User: Which surface does this 91-residue minibinder cover on its target, a YCII-related domain-containing protein from Pseudomonadota?

Target: MKFIVLFEDAASAPGDVRQRYMQAHLAFLERHVGVIEAAGPVADVEHKGRDGVWIVDAESVAAVEKLVHEDPFWETGLRASVSILAWRQVYAGGERLI

Starting binder: QNYPKGITKLFEEKSGNRILRVFEFPAKDNPDPYGVFYFTISGGGSSNINRVEASDEEYEKVLKLVKEKKAEELEKFLNEIYERQREERRQ

Predicted complex (target, then binder):
């Protein structure tokens, strides 16, 4: 089952937290290759606080929540909000999927 | 067992059609008078996980609502804290 995961970062997060924890975060993503299929920062053109996205293939919302909590960025207080949305892909890789 | 060290689950009850879960984070080794919670509203193939930093007064009210098992009031109150803090961030 596919999920879109949207992150907003906390205003109170120290400006260097991403830099300090980046290698641990990247190692986490590498350990979950095949489940976290894509991850990266989002450019927030209007500064509306959208800061990152994952594409996740997991069995349930609870499995995605567990991944969010296991991410080294989580315990630093970097993430103010996480939205986990079930995603039905209609089109991908140049093909209709439904 | 699968939660980060120092997180305490305080609450898990239905709030409308979804499940409200509330966790205290960081737990007891933070001497700051403001408690840190996160709360999860999940159901229907989606979930939102929100972090709030409660004042002393807000912290006591959260604990009271947890003890009284007032899930819908607790969700409303946590969302009020979250939205206030989110609005401050947009400054």
């Amino acid at each position: 089952m596919k999920f879109i995961v949207l992150f907003e970062d906390a205003a109170s997060a120290p400006g260097d937290v991403r830099q300090r924890y980046m290698q641990a975060h990247l190692a986490f993503l590498e350990r979950h290759v095949g489940v976290i299929e894509a991850a990266g920062p989002v450019a927030d053109v209007e500064h509306k606080g959208r800061d990152g996205v994952w594409i996740v293939d997991a069995e349930s919302v609870a499995a995605v929540e567990k991944l969010v909590h296991e991410d080294p960025f989580w315990e630093t207080g970097l993430r103010a909000s996480v939205s986990i949305l079930a995603w039905r892909q209609v089109y991908a890789g140049g093909e209709r999927l439904i | 067992q699968n939660y980060p060290k120092g997180i305490t689950k305080l609450f898990e009850e239905k709030s409308g059609n979804r499940i409200l879960r509330v966790f205290e984070f960081p737990a007891k080794d933070n001497p700051d008078p403001y408690g840190v919670f996160y709360f999860t509203i999940s159901g229907g193939g989606s979930s939102n996980i929100n972090r709030v930093e409660a004042s002393d007064e807000e912290y006591e009210k959260v604990l009271k609502l947890v003890k009284e098992k007032k899930a819908e009031e607790l969700e409303k109150f946590l969302n009020e804290i979250y939205e206030r803090q989110r609005e401050e961030r947009r400054q």

Advisor: It covers an exposed strand edge and the helical surface beside it. The binder's fourth strand and the loop before it form backbone hydrogen bonds with target Ala80, Val82, Ile84 and Ala86. Nearby binder side chains meet target Glu65, His69, Trp74 and Glu75, while the binder's second helix reaches target Glu8 and Ser81. All structures and effects on binding here are computed, so treat them as plausible estimates rather than measurements.

Each trial mutates the reference, meaning the best binder so far, and is compared with it.

User: Does the Gly45Glu variant show enhanced predicted affinity over the starting binder?

Advisor: Yes, predicted affinity is enhanced. Glycine in this binder loop offers only a backbone hydrogen bond to target Ala86. Glutamate keeps that bond, rests against Ala86 and forms a salt bridge with target Arg88. Either addition could help, and Gly45Glu enters the reference.

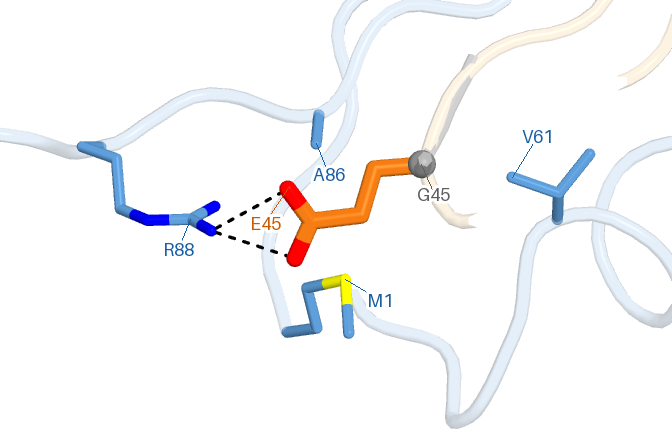
Gly45Glu near target Ala86 and Arg88, with the old side chain gray, the new one orange and target residues blue. Dashes in these pictures mark polar contacts in a single prediction; only those that persist from model to model count as bonds in the text.

User: Does Ser47Ala improve complementarity at the interface?

Advisor: No, modelled binding is essentially unchanged, so the reference keeps serine. Alanine in the fourth strand loses the hydrogen bond to target Glu65 but preserves the packing and backbone pairing with target Ile84. The hydroxyl therefore seems dispensable.

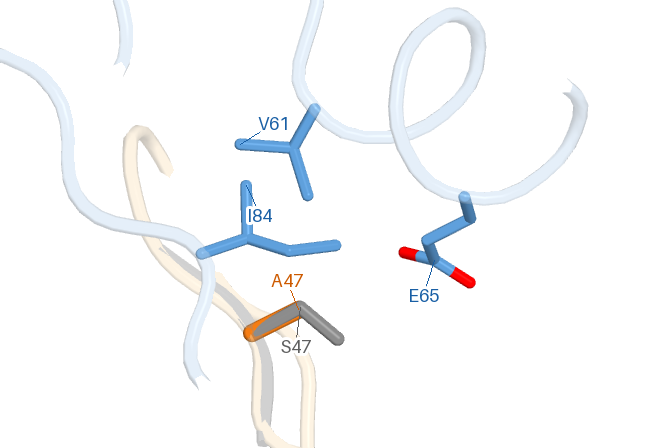
Ser47Ala beside target Val61, Glu65 and Ile84.

User: I only have budget for variants predicted to improve binding. Does Thr40Gln qualify?

Advisor: It qualifies; predicted binding goes up. Threonine in the third strand has no lasting contact with the target, whereas glutamine lies against target Glu65 and hydrogen bonds to both it and His69. Its longer reach and an amide that can both donate and accept probably suit this pair. Thr40Gln is carried forward.

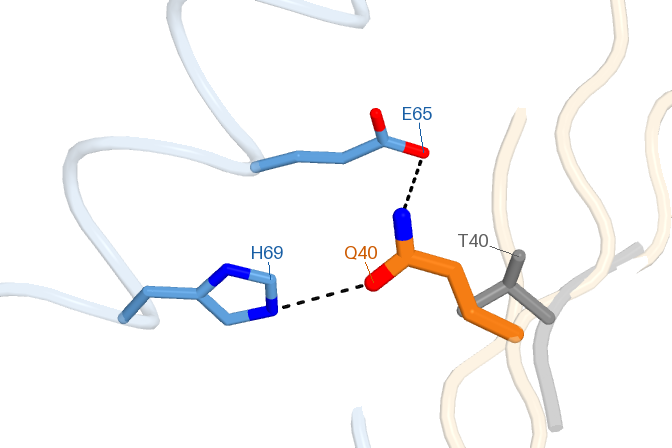
Thr40Gln beside target Glu65 and His69.

User: Does Arg51His with Tyr82Arg improve binding, or is it a liability?

Advisor: The pair is a predicted liability and is dropped. Binder His51 preserves the fourth strand's backbone bond to target Ala80. In the second helix, binder Arg82 trades tyrosine's packing and hydrogen bond with target Ser81 for a salt bridge to target Glu8. Binder Ile49 also loses its packing against target Val82. The lost packing may be the cost, but neither mutation is isolated.

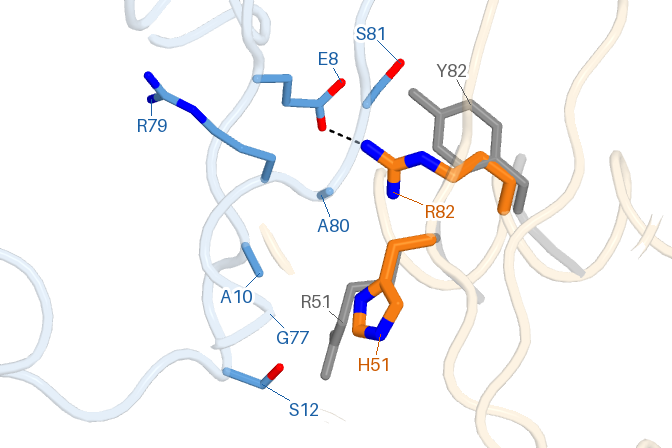
Arg51His and Tyr82Arg among target Glu8, Gly77, Ala80 and Ser81.

User: Does Glu53His show enhanced computed affinity over the reference?

Advisor: No, computed affinity is comparable, and glutamate stays. Histidine gives up this fourth-strand position's hydrogen bond to target Ser12 and finds no stable replacement, suggesting that the bond contributes little.

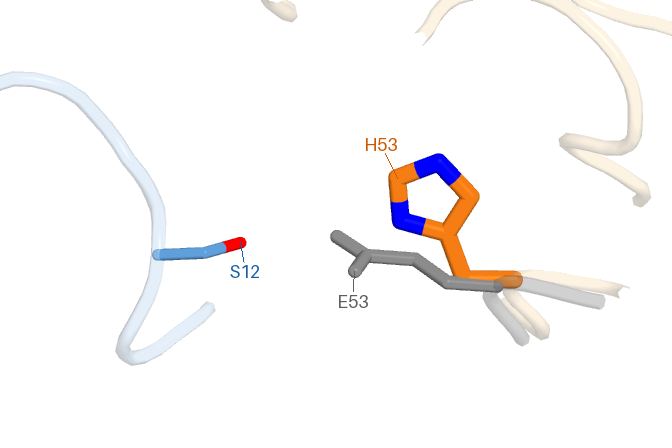
Glu53His near target Ser12.

User: Does Glu45Phe improve the fit with the target?

Advisor: No, predicted binding is about the same, so the reference stands. Phenylalanine loses the salt bridge to target Arg88, keeps the backbone bond and packing with target Ala86, and adds contact with target Met1. The new packing may offset the loss, or covering Ala86 may matter more than charge in this loop.

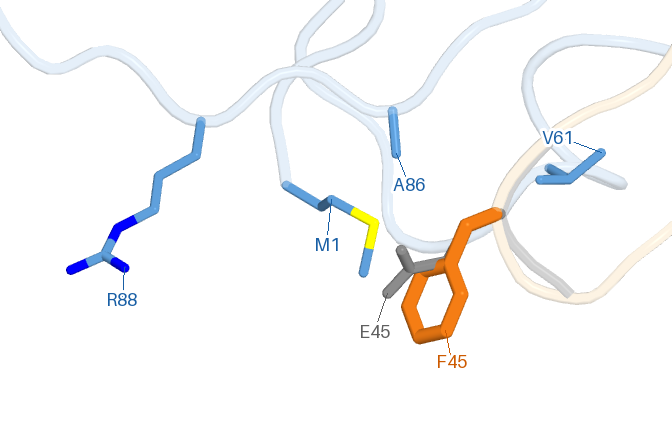
Glu45Phe among target Met1, Ala86 and Arg88.

User: Does Ser47Phe with Asn50Ser earn a place in my budget?

Advisor: It doesn't; predicted binding falls sharply. Both sit in the fourth strand, where binder Ser50 still hydrogen bonds to target Ser81. Binder Phe47 reaches target Val61 but cannot hydrogen bond to target Glu65, and binder Gln40 loses its hold on Glu65 too. The ring plausibly crowds this polar site, although the trial cannot separate the two mutations.

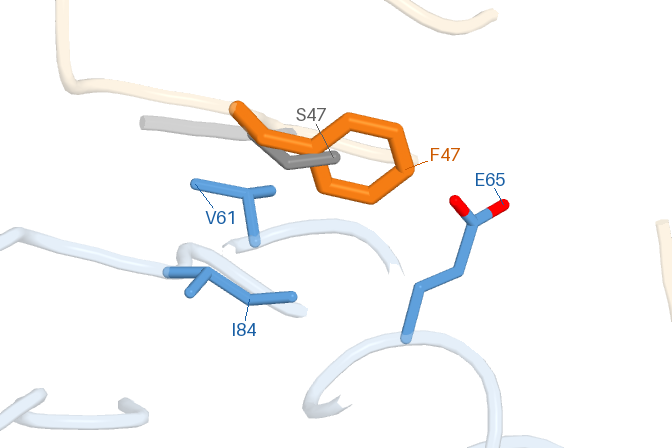
Ser47Phe beside target Val61, Glu65 and Ile84.

User: Is Gln40Lys an improvement or a liability?

Advisor: It's a liability in the prediction, so glutamine stays. Lysine forms a salt bridge with target Glu65 but gives up the hydrogen bond to target His69. Elsewhere, binder Phe25 loses contact with target Glu75, and binder Asp29 with target Arg20 and Tyr21. Linking Glu65 and His69 appears more valuable than simply matching the glutamate's charge.

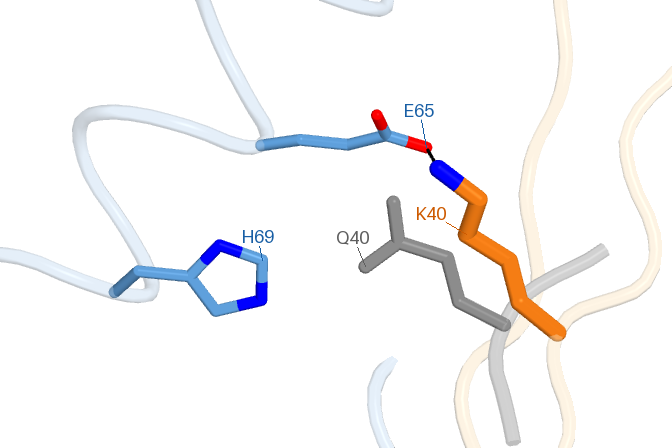
Gln40Lys beside target Glu65 and His69.

User: Is Ile7Thr expected to enhance affinity over the reference?

Advisor: No, expected affinity is comparable, and isoleucine is retained. This loop residue only grazes target Trp74, and threonine makes no consistent contact. Binder Lys5 gains a salt bridge to target Glu75 while those same binder Phe25 and Asp29 contacts disappear, with no clear net effect.

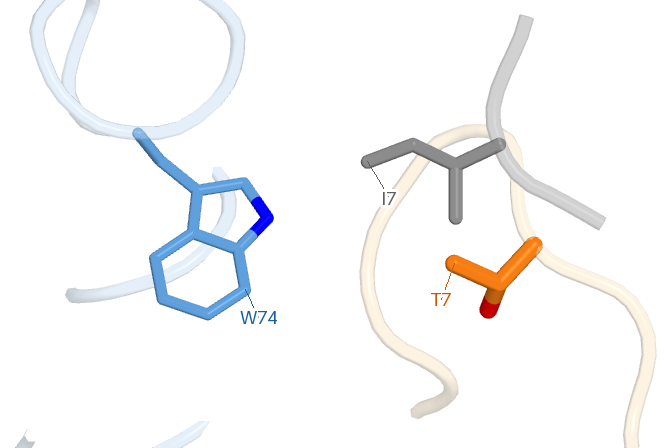
Ile7Thr near target Trp74.

User: Does Ile7Val make the interface more complementary?

Advisor: No, modelled binding is unchanged, as is the reference. The shorter valine loses the faint touch on target Trp74. Binder Asp29 again lets go of target Arg20 and Tyr21, so that loss alone is a weak explanation for a decline in other variants.

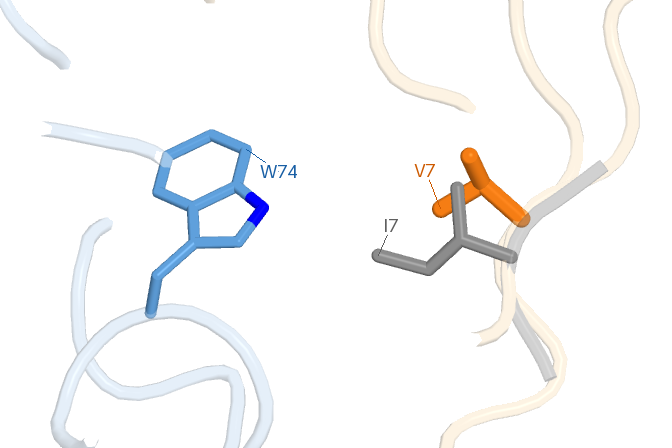
Ile7Val near target Trp74.

User: Does Tyr3His with Tyr38Leu qualify for my budget?

Advisor: It doesn't; computed binding goes down. The binder's loop residue Tyr3 brushes target His69, and histidine loses that contact. In the third strand, binder Leu38 still meets target Trp74 but lacks the hydroxyl that bonds to the backbone of target Arg79. Binder Gln40 also loses its bond to His69. These polar losses could explain the decline, with each mutation's share unknown.

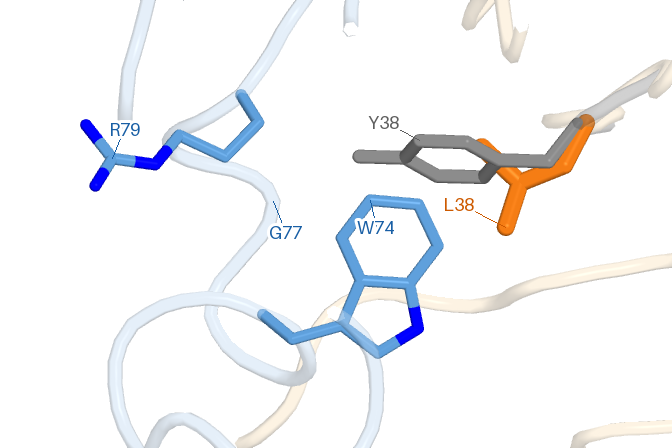
Tyr38Leu among target Trp74, Gly77 and Arg79.

User: Does Tyr38Val with Ser47Val help binding, or hurt it?

Advisor: It's a large predicted liability and is set aside. Binder Val38 touches target Trp74 without bonding to target Arg79, while binder Val47 gains contact with target Val61 and loses the bond to target Glu65. Alanine at binder position 47 tolerates losing that bond, so branched bulk there, the missing tyrosine, or both are likelier causes.

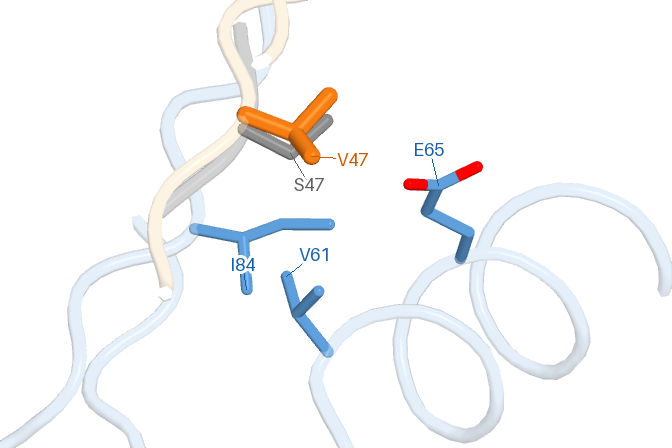
Ser47Val beside target Val61, Glu65 and Ile84.

User: Does Lys14Glu with Gln40Ile show enhanced predicted affinity?

Advisor: No, predicted affinity is diminished, and neither is kept. Binder position 14, in the first strand, has no persistent target contact with either side chain. Binder Ile40 only skims target Glu65 and His69 and cannot hydrogen bond to them. That is the likelier cause, though the charge reversal may also contribute.

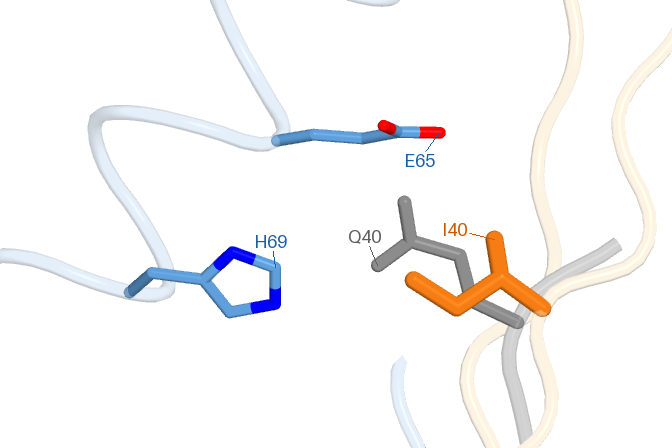
Gln40Ile beside target Glu65 and His69.

User: Do Tyr38Gln and Glu45Asp together improve complementarity?

Advisor: No, modelled binding worsens, so the reference holds. Binder Gln38 exchanges the bond to target Arg79 for hydrogen bonds to target His69 and Trp74. The shorter binder Asp45 contacts target Met1 and Ala86 but misses Arg88. Since phenylalanine there loses the same salt bridge harmlessly, suspicion leans toward removing the tyrosine, without proof.

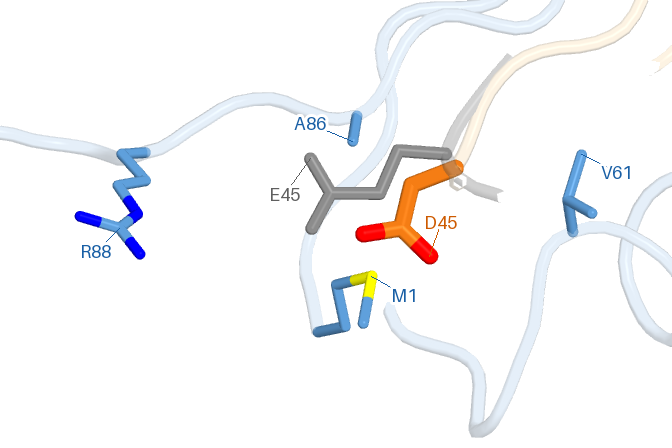
Glu45Asp among target Met1, Ala86 and Arg88.

User: Is Phe23Leu with Arg86Glu worth my budget?

Advisor: It isn't; predicted binding drops. Binder position 23, in the second strand, has no regular target contact before or after. In the second helix, binder Glu86 puts a negative charge near target Glu8, which arginine lightly touches, and binder Tyr82 loses its contacts with target Ser81. Repulsion is a reasonable inference, but leucine could also alter the binder's own packing.

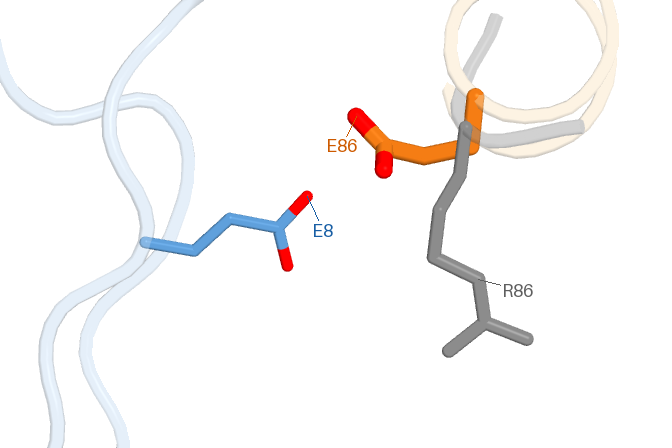
Arg86Glu near target Glu8.

User: Does Arg89Glu improve binding, or is it a liability?

Advisor: Neither; it's predicted to be neutral, and arginine stays. This second-helix position loses its salt bridge to target Glu8 while still leaning on target Ala11. Even a charge reversal is tolerated, so that bridge apparently adds little.

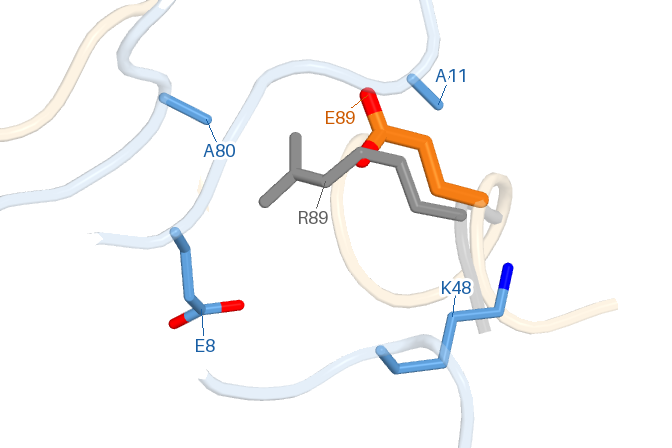
Arg89Glu among target Glu8, Ala11 and Lys48.

User: Does Ser42Arg enhance modelled affinity over the reference?

Advisor: No, modelled affinity is diminished, so serine remains. In the third strand, serine hydrogen bonds to target Glu65. Arginine makes a salt bridge there and touches target Val61 and Ala62, but binder Gln40 loses its Glu65 packing and its bond to target His69, and binder Ile49 loses packing with target Val82. The long side chain seems to disturb more than it adds.

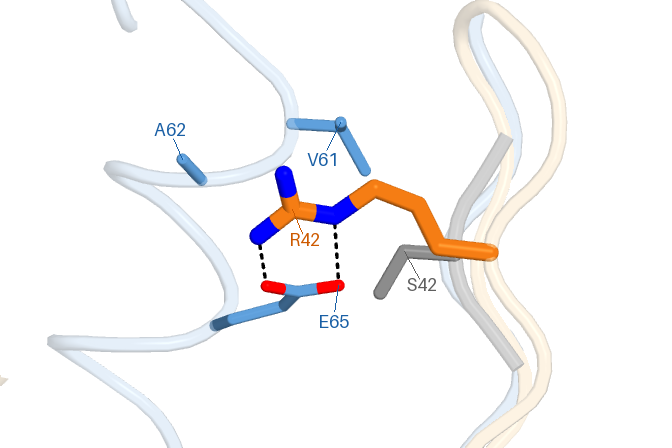
Ser42Arg beside target Val61, Ala62 and Glu65.

User: Does Ala27Pro with Tyr82Phe improve complementarity?

Advisor: Yes, predicted binding improves, and both join the reference. In a binder loop, alanine brushes target Thr76, and proline extends that light contact to target Glu75 and Gly77. Binder Phe82 stays against target Ser81 without tyrosine's hydrogen bond. These contacts don't readily explain the gain. Proline may stiffen the loop, but neither mutation can be credited alone.

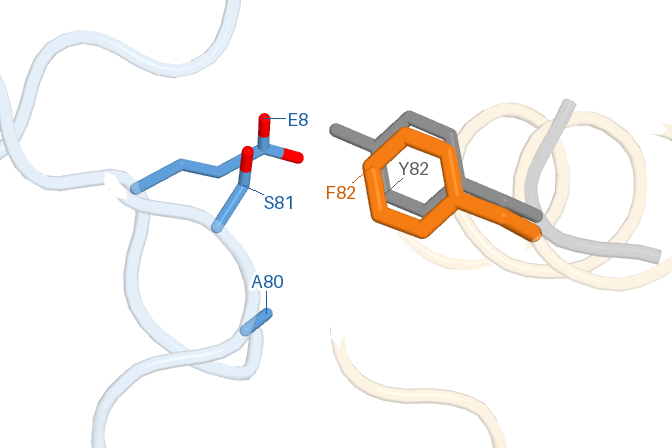
Tyr82Phe among target Glu8, Ala80 and Ser81.

User: On the same budget, does Phe25Tyr qualify?

Advisor: It doesn't; computed binding is flat. Phenylalanine in the second strand rests against target Trp74 and Glu75, whereas tyrosine only grazes Glu75. Binder Gln40 also loses its packing with target Glu65 and its bond to target His69. The contacts don't explain why this costs so little, which cautions against treating any single bond as essential.

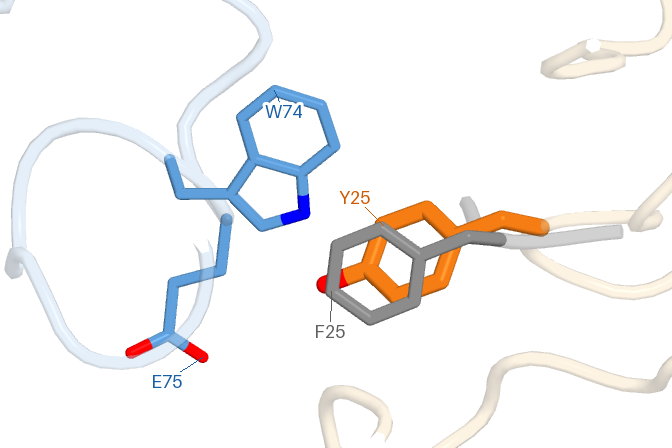
Phe25Tyr beside target Trp74 and Glu75.

User: Which design is best overall, and what does this target want from a binder?

Advisor: The best carries Ala27Pro, Thr40Gln, Gly45Glu and Tyr82Phe. It is predicted to bind far better than the starting binder, with a confidently modelled interface.

Final binder: QNYPKGITKLFEEKSGNRILRVFEFPPKDNPDPYGVFYFQISGGESSNINRVEASDEEYEKVLKLVKEKKAEELEKFLNEIFERQREERRQ

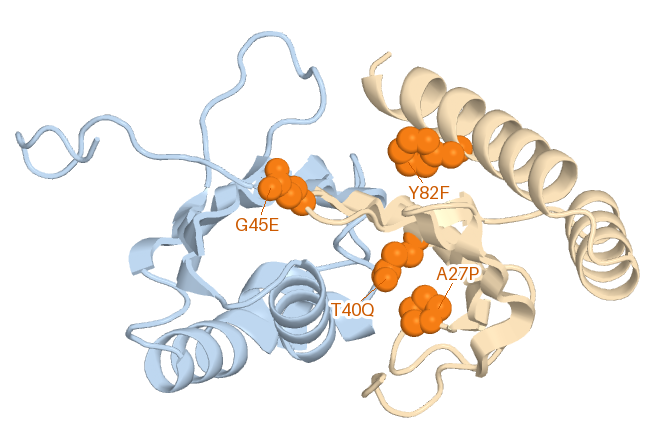
The final complex, with the target pale blue, the binder pale orange and the side chains of Ala27Pro, Thr40Gln, Gly45Glu and Tyr82Phe as orange spheres.

The predictions favor a binder whose positions 45, 47, 49 and 51 pair through their backbones with the target strand from Ala80 to Ala86. Beside that pairing, they favor glutamine at binder position 40, spanning target Glu65 and His69, with small neighbors: serine at 42 and serine or alanine at 47. Binder position 45 does well with glutamate or phenylalanine against target Ala86. The salt bridge to target Arg88 looks optional and is not among the final design's contacts.

Around target Trp74, the favored design keeps binder Phe25, Tyr38 and Ile49 as an aromatic and hydrophobic cover. It also combines binder Pro27 with a phenylalanine at 82 against target Ser81, a benefit seen only as a pair.

The predictions argue against lysine at binder position 40 or arginine at 42, despite their salt bridges to target Glu65. Less certainly, because the evidence comes from paired mutations, they discourage bulky or branched residues at binder position 47, isoleucine at 40, arginine at 82, replacing the tyrosine at 38, and a negative charge at 86 next to target Glu8.